Designing a minibinder for a chorismate mutase domain protein

The target is a chorismate mutase domain-containing protein from Candidatus Roizmanbacteria.

Target sequence: MNIKNLRSEIDRIDNKILKLLKYRFQKVADIGRIKHESKTNLIDMKRWDSLMDEKIMIAKELNISKTLVERIWNLIHEESLRIEKNNK

Starting binder sequence: MLTMEEILAIAKRDNPDAYADVKSIYDYIMDAKRKLSKAEPGSPLAIMLEEKIRRRSDLFYIAWGVLKDN

The predicted pose of the binder on its target:
Amino acid sequence: MNIKNLRSEIDRIDNKILKLLKYRFQKVADIGRIKHESKTNLIDMKRWDSLMDEKIMIAKELNISKTLVERIWNLIHEESLRIEKNNK
Amino acid sequence: MLTMEEILAIAKRDNPDAYADVKSIYDYIMDAKRKLSKAEPGSPLAIMLEEKIRRRSDLFYIAWGVLKDN
């Protein structure tokens, strides 16, 4: 086992992460269109709290830093809000 | 750095749609603060409420940063 092979595996995993983000943002864009059509507020605090509680619970189970997961999902939510705002 | 209350005043005057969104977050923050004031210090409930206040506060500033340019 060598570092070159491990870096290749990480690169492959990173590409999968990017594809999943693309699919997630496609769903967010569909949601944004529905919210604009129904004149619904962009932020749903009950949904947001539930989502964050779940991700932090899963992070604990996977032994992933809670702080890292919070920062990642804050960035994801920032981009998602931008997508929803702009998807008219 | 503007406080949440300063942001709410600006948003209410200048951007009603953004105001509706950030005010919703603010109300959740204030509700958690009220519950925290009644919780036993250091208890699991108090710790959970402190974390919710922090996370919701982060969301408040994120949302304002994105929504203010409308």

All structures and outcomes here are predicted rather than measured, and real binding may differ.

The starting binder is the first parent, the design a variant is made from and compared with. Its Glu51, on helix 3, forms a salt bridge with target Lys66. Is it true that E51D would leave binding unaffected?

Result: Yes, predicted binding is essentially unaffected, and the parent stays. The shorter Asp51 still pairs with target Lys66 but sits near the like charge of target Glu70. Binder Arg55 gains a salt bridge to target Asp49, so small gains and costs may cancel.

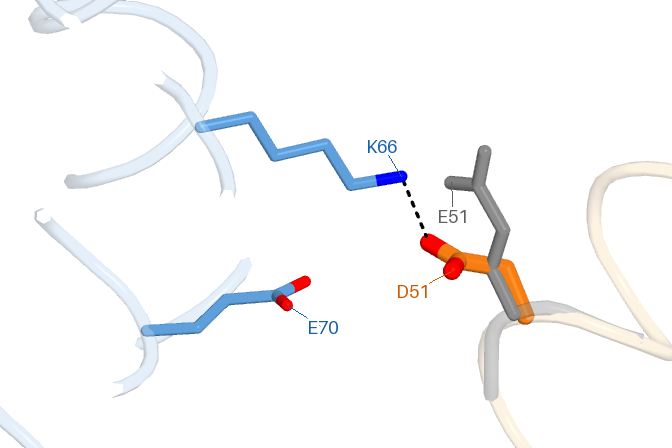
E51D beside target Lys66 and Glu70, with the old side chain gray, the new one orange and target residues blue. Here and below, any dashes link polar atoms that lie close in one sampled model; only those that persist from model to model count as bonds in the text.

Binder Asp21, on helix 2, rests against target loop residues Leu42 and Ile43 and hydrogen-bonds to their backbone. Is D21S favourable or unfavourable for binding?

Result: Unfavourable, by prediction. Ser21 touches target Ile43 and hydrogen-bonds to target Asn41, but the backbone bonds are gone. A carboxylate is well suited to backbone NH groups, and a short hydroxyl probably cannot hold the loop in the same way.

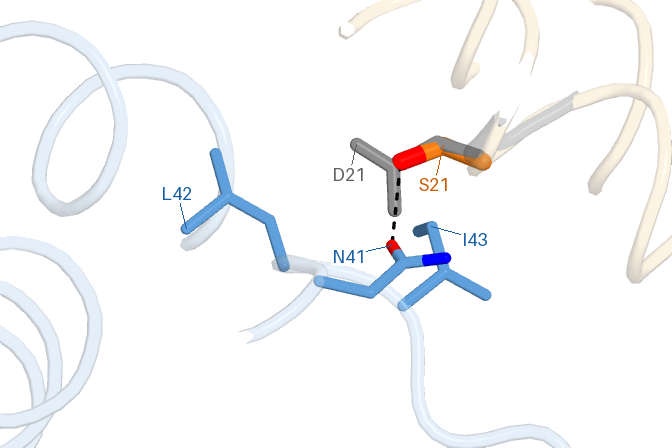
D21S beside target Asn41, Leu42 and Ile43.

D21S+S24D pairs that swap of the loop-binding aspartate with one at binder Ser24, a helix 2 residue that only grazes target Met45. Does this variant hold the target more tightly?

Result: Seemingly not; its modelled grip loosens. Ser21 touches only target Ile43, and Asp24 hardly reaches target Met45. An acid placed a turn further along the helix apparently cannot stand in for Asp21.

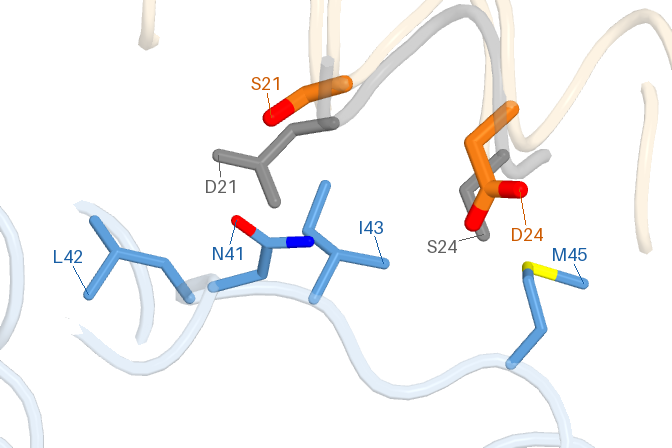
D21S+S24D with target Asn41, Leu42, Ile43 and Met45.

On binder helix 3, Glu51 pairs with target Lys66, while Arg55 lies against target Trp48, Ile56 and Glu70 and forms a salt bridge with target Asp53. Would E51K+R55F bind better or worse than the parent?

Result: Far worse in the prediction, which finds no reliable placement for the binder. Lys51 may repel target Lys66, and Phe55 cannot form a salt bridge, but the two effects cannot be separated.

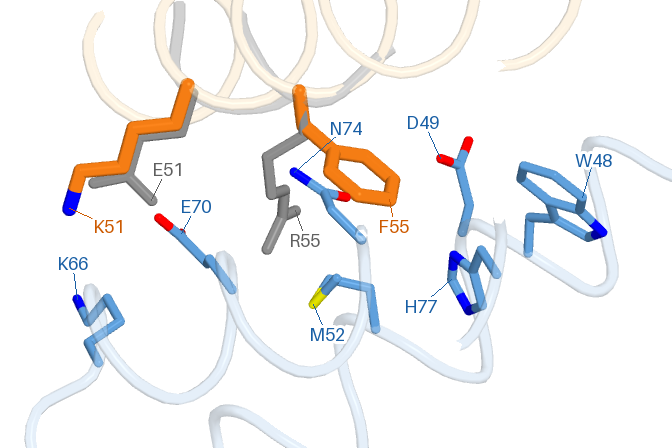
E51K+R55F with target residues including Trp48, Lys66 and Glu70.

Binder Glu51 and its helix 3 neighbour Lys52 form salt bridges with target Lys66 and Asp53, respectively. Does E51R+K52F reduce binding?

Result: Yes, computed binding falls sharply. Neither new residue keeps a stable contact, the binder shifts, and its Asp21 loses the backbone bonds to the target loop. The charge pairs may help position the whole binder, though neither swap is tested alone.

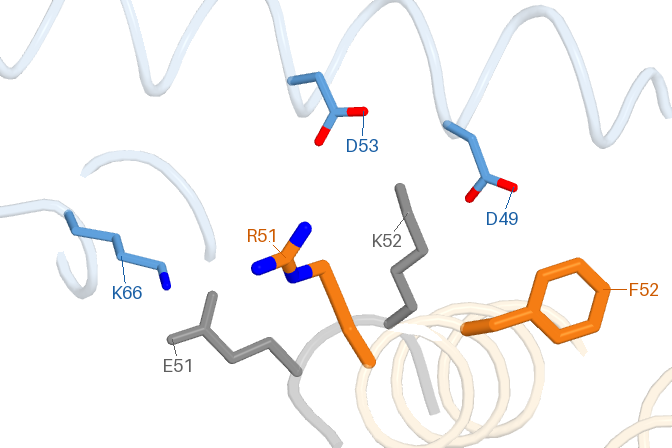
E51R+K52F with target Asp49, Asp53 and Lys66.

Binder Ala20, on helix 2, just brushes target Asn41, and binder Lys52 pairs with target Asp53. Is it true that A20S+K52Q would leave binding unaffected?

Result: No, binding is expected to drop. Ser20 gains a hydrogen bond to target Asn41, while Gln52 has no lasting partner. The new bond probably fails to repay the lost salt bridge.

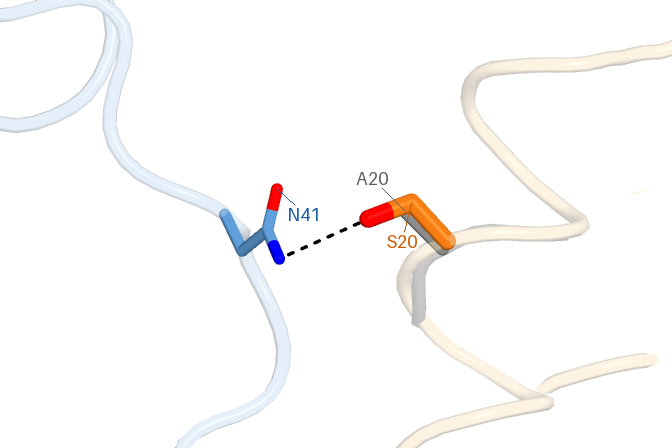
The A20S swap beside target Asn41.

Binder Arg56, on helix 3, leans on target Met45 and forms a salt bridge with target Asp49. Is R56A favourable or unfavourable for binding?

Result: Favourable in the model, and this variant becomes the parent. Ala56 sits against target Trp48. Binder Tyr28 now reaches target Trp48 and Asp49, hydrogen-bonding to the latter. Removing the long arginine seems to make room for closer packing that is worth more than its salt bridge.

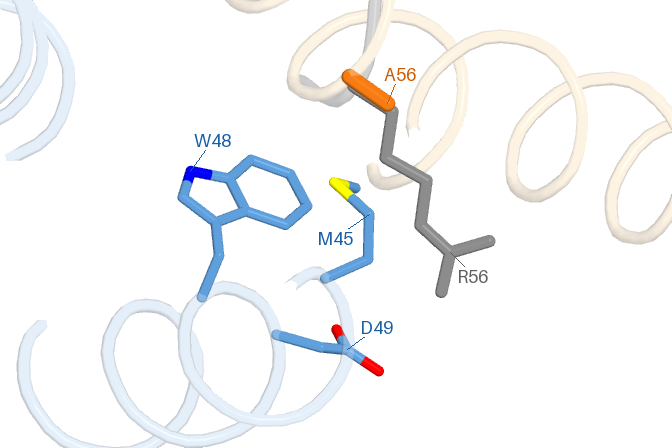
R56A with target Met45, Trp48 and Asp49.

In the new parent, Tyr28 on helix 2 contacts target Met45, Trp48 and Asp49, with a hydrogen bond to that aspartate. Does the Y28H variant hold on more tightly?

Result: Seemingly not; its predicted grip loosens. His28 keeps the hydrogen bond but packs only against target Met45. Binder Ala56 loses target Trp48, and binder Arg55 loses a salt bridge to target Glu70. The larger, less polar ring likely supplies packing that the hydrogen bond alone cannot replace.

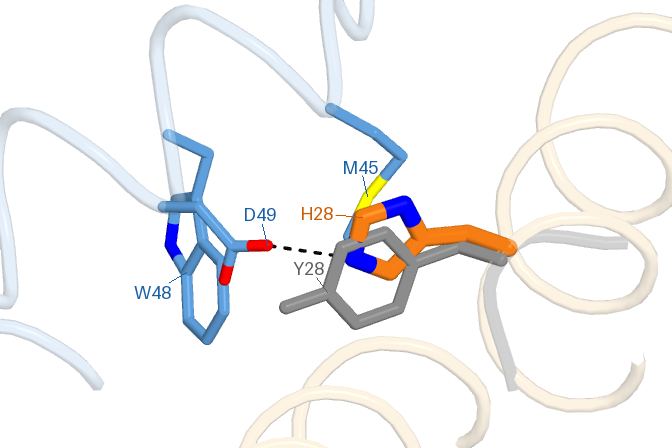
Y28H with target Met45, Trp48 and Asp49.

Y28F+L59F removes the hydroxyl through which binder Tyr28 bonds to target Asp49, and enlarges binder Leu59, a helix 3 residue touching target Met45 and Trp48. Would this variant bind better or worse than the parent?

Result: Better, as computed, and both swaps are carried forward into a new parent. Phe28 still lies against target Met45 and Asp49, while Phe59 spans target Ile43, Met45, Trp48 and Leu81. Wider coverage of this hydrophobic patch is a plausible reason, although neither swap can be credited alone.

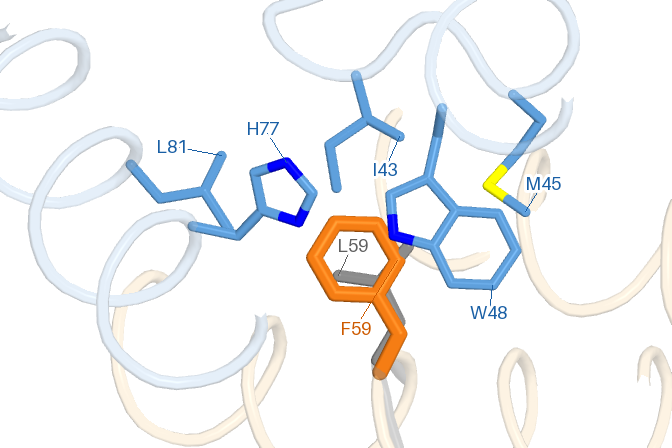
The L59F swap among target Ile43, Met45, Trp48, His77 and Leu81.

Binder Phe28 covers target Met45 and Asp49, and binder Leu67, near the end of helix 3, touches target Lys85. Does F28L+L67G reduce binding?

Result: Yes, predicted binding drops steeply, and the binder's position becomes uncertain. Leucine lacks the flat aromatic face, while glycine removes a side chain and tends to destabilise helices. Either or both could be responsible.

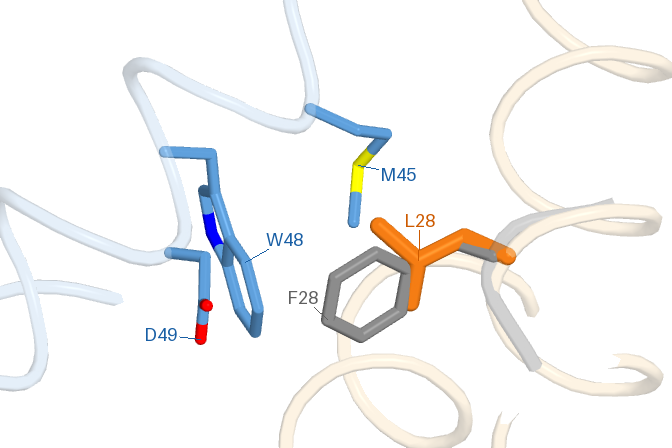
The F28L swap, overlaid on the parent's pose, with target Met45, Trp48 and Asp49.

Binder Ile62, on helix 3, nestles against target Asn74 and Glu78. Is it true that I62A would leave binding unaffected?

Result: No, modelled binding drops. Ala62 scarcely reaches target Glu78 and no longer meets target Asn74. Even polar residues offer carbon atoms to pack against, and isoleucine probably has the bulk needed to cover them.

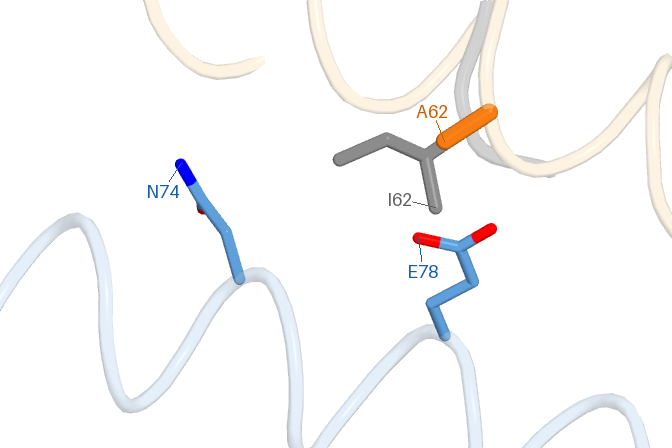
I62A beside target Asn74 and Glu78.

Binder Asp21 touches the target loop from Asn41 to Ile43 and bonds to its backbone, while binder Arg54, on helix 3, pairs with target Glu70. Is D21M+R54D favourable or unfavourable for binding?

Result: Strongly unfavourable by prediction, with no trustworthy bound arrangement to inspect. Methionine presumably gives up the backbone bonds, and Asp54 would face a like charge on the target. Their shares of the loss are unknown.

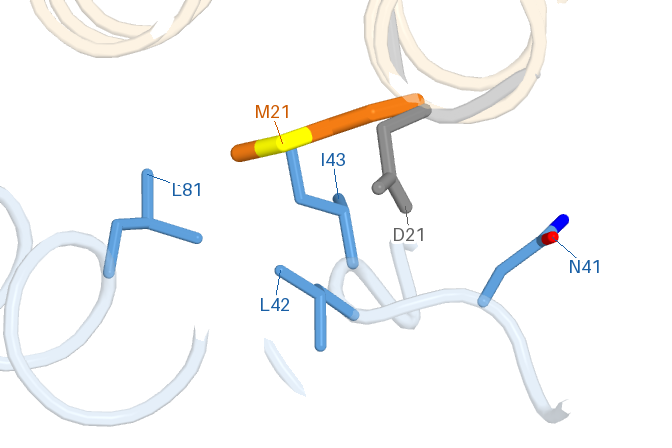
The D21M swap, overlaid on the parent's pose, with target Asn41, Leu42, Ile43 and Leu81.

D21L+R54H replaces the same binder residues, the aspartate on the target loop and the arginine paired with target Glu70. Does this variant hold on more tightly?

Result: Seemingly not; its computed grip is far looser, and the model cannot settle how it docks. Histidine is mostly uncharged, so a large loss does not require a charge reversal. Giving up the polar links at both sites may be enough.

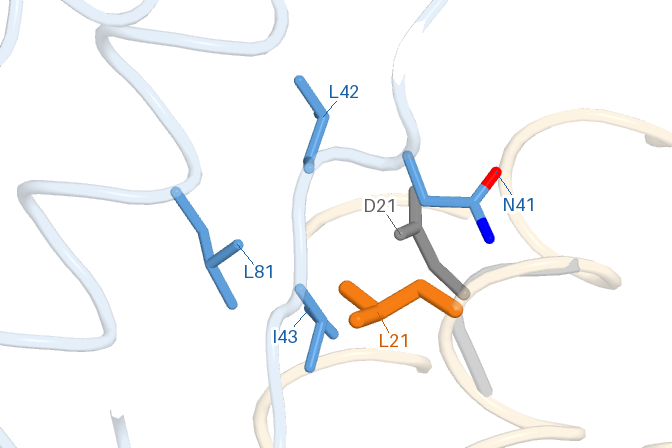
The D21L swap, overlaid on the parent's pose, with target Asn41, Leu42, Ile43 and Leu81.

Binder Ala56 touches target Trp48, and A56R restores the starting residue there. Would this variant bind better or worse than the parent?

Result: Worse, according to the model. Arg56 regains target Met45 and the salt bridge to target Asp49. However, binder Lys52 loses its own bridge to that aspartate, and binder Arg55 comes off target Trp48. The arginine appears to make its contacts at its neighbours' expense.

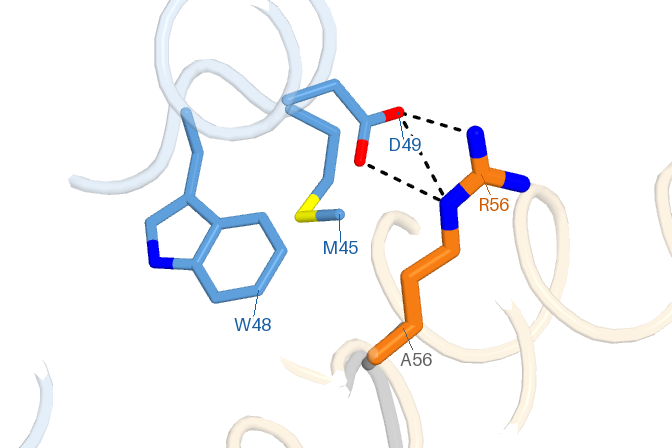
A56R with target Met45, Trp48 and Asp49.

Binder Phe28 meets target Met45 and Asp49, and binder Phe59 covers target Ile43, Met45, Trp48 and Leu81. Does F28Y+F59V reduce binding?

Result: Yes, a large reduction is predicted. Tyr28 recovers its hydrogen bond to target Asp49. Val59 touches target Met45, Trp48 and His77 but misses Ile43 and Leu81, and binder Arg55 loses its packing. Since an earlier parent accommodated Tyr28, the small valine, also a poorer helix former, is the likelier cause.

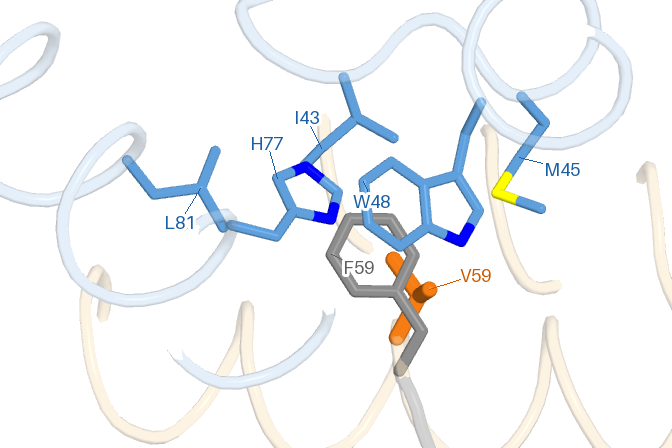
The F59V swap among target Ile43, Met45, Trp48, His77 and Leu81.

Binder Ala56 rests on target Trp48, and Asp69, in the binder's tail, makes a backbone hydrogen bond to target Lys85. Is it true that A56F+D69Q would leave binding unaffected?

Result: No, binding is expected to fall greatly. Gln69 keeps the backbone bond. Phe56 meets target Met45 and Asp49, while binder Arg55 loses its packing against target Trp48, Ile56 and Glu70. Bulk at binder position 56 is the probable problem, as with arginine, though this variant does not isolate it.

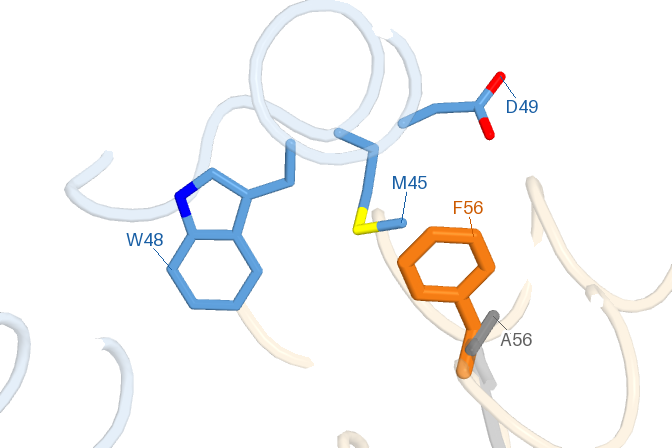
The A56F swap with target Met45, Trp48 and Asp49.

Binder Asp21 bonds to the backbone of target Leu42 and Ile43, and binder Glu51 pairs with target Lys66. Is D21Y+E51D favourable or unfavourable for binding?

Result: Unfavourable, as modelled. Tyr21 lies against target Ile43 and Leu81 without the backbone bonds. Asp51 keeps its salt bridge but sits near target Glu70, which binder Arg55 lets go, and binder Ile25 leaves target Ile43. E51D alone looked neutral in the starting binder, so suspicion falls mainly on the loss of Asp21.

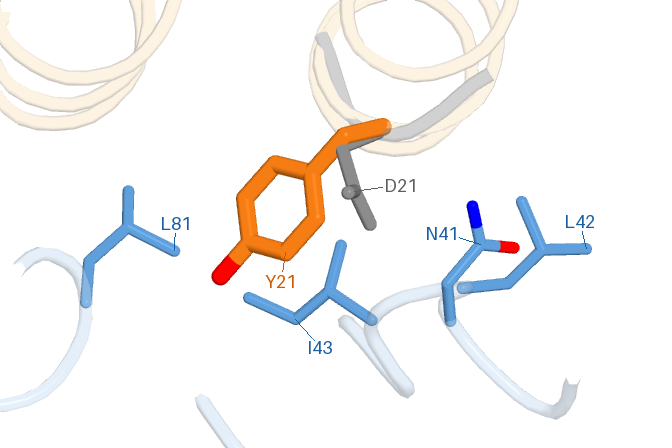
The D21Y swap with target Asn41, Leu42, Ile43 and Leu81.

E51D+F59M shortens the binder acid paired with target Lys66 and replaces the ring that spans target Ile43, Met45, Trp48 and Leu81. Does this variant hold on more tightly?

Result: Seemingly not; its predicted grip loosens. Met59 touches only target Trp48, which binder Ala56 no longer reaches. Asp51 again keeps its bridge near the like charge of target Glu70, and binder Arg55 loses its bridge to that glutamate. Flexible methionine probably covers the patch less well than a ring, though Asp51 may contribute.

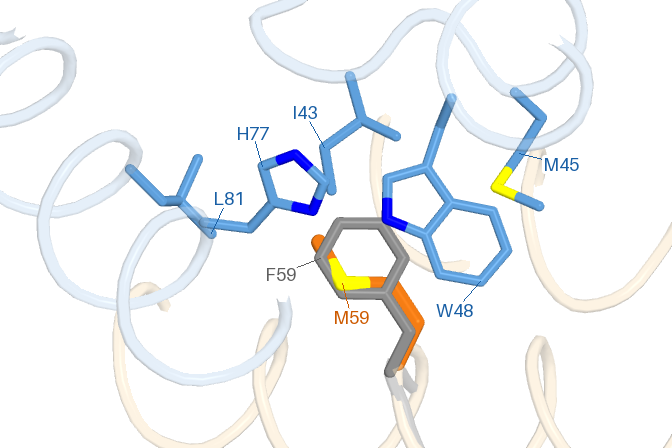
The F59M swap among target Ile43, Met45, Trp48, His77 and Leu81.

The best design overall carries Y28F+R56A+L59F. It is predicted to bind far better than the starting binder, and its interface is modelled with confidence.

Final binder sequence: MLTMEEILAIAKRDNPDAYADVKSIYDFIMDAKRKLSKAEPGSPLAIMLEEKIRRASDFFYIAWGVLKDN

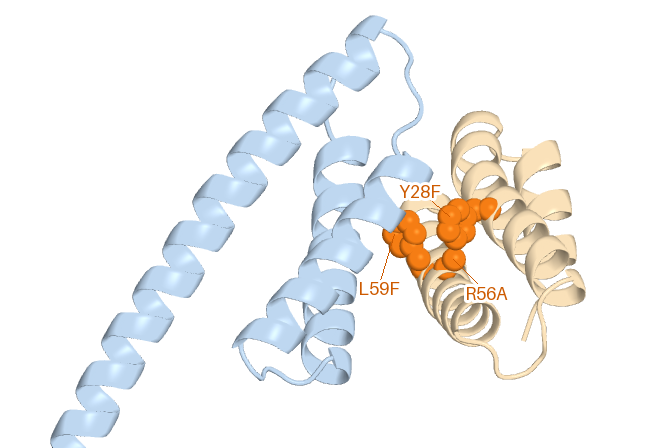
The final complex, with the target pale blue, the binder pale orange and side chains that differ from the start as orange spheres.

What does this target want from a binder? The predictions favour a hydrophobic centre, with binder Phe59 across target Ile43, Met45, Trp48 and Leu81, binder Phe28 over target Met45, and a small alanine at binder position 56 that leaves its neighbours room. Binder position 62 does better with isoleucine's bulk than with alanine. Binder Ile25, Val66 and Leu67 add packing, though none is tested alone.

Around that centre, the predictions favour binder Asp21 on the target loop's backbone, along with complementary charges: an acid at binder position 51 for target Lys66, binder Lys52 for target Asp49 and Asp53, and binder Arg54 and Arg55 for target Glu70. The case for these charge pairs rests mostly on combined swaps.

On the binder, the predictions argue against replacing Asp21, removing or reversing those charges, adding bulk at position 56, or shrinking the side chains at 28, 59 and 62. An added salt bridge or hydrogen bond is not expected to help when it costs the surrounding contacts.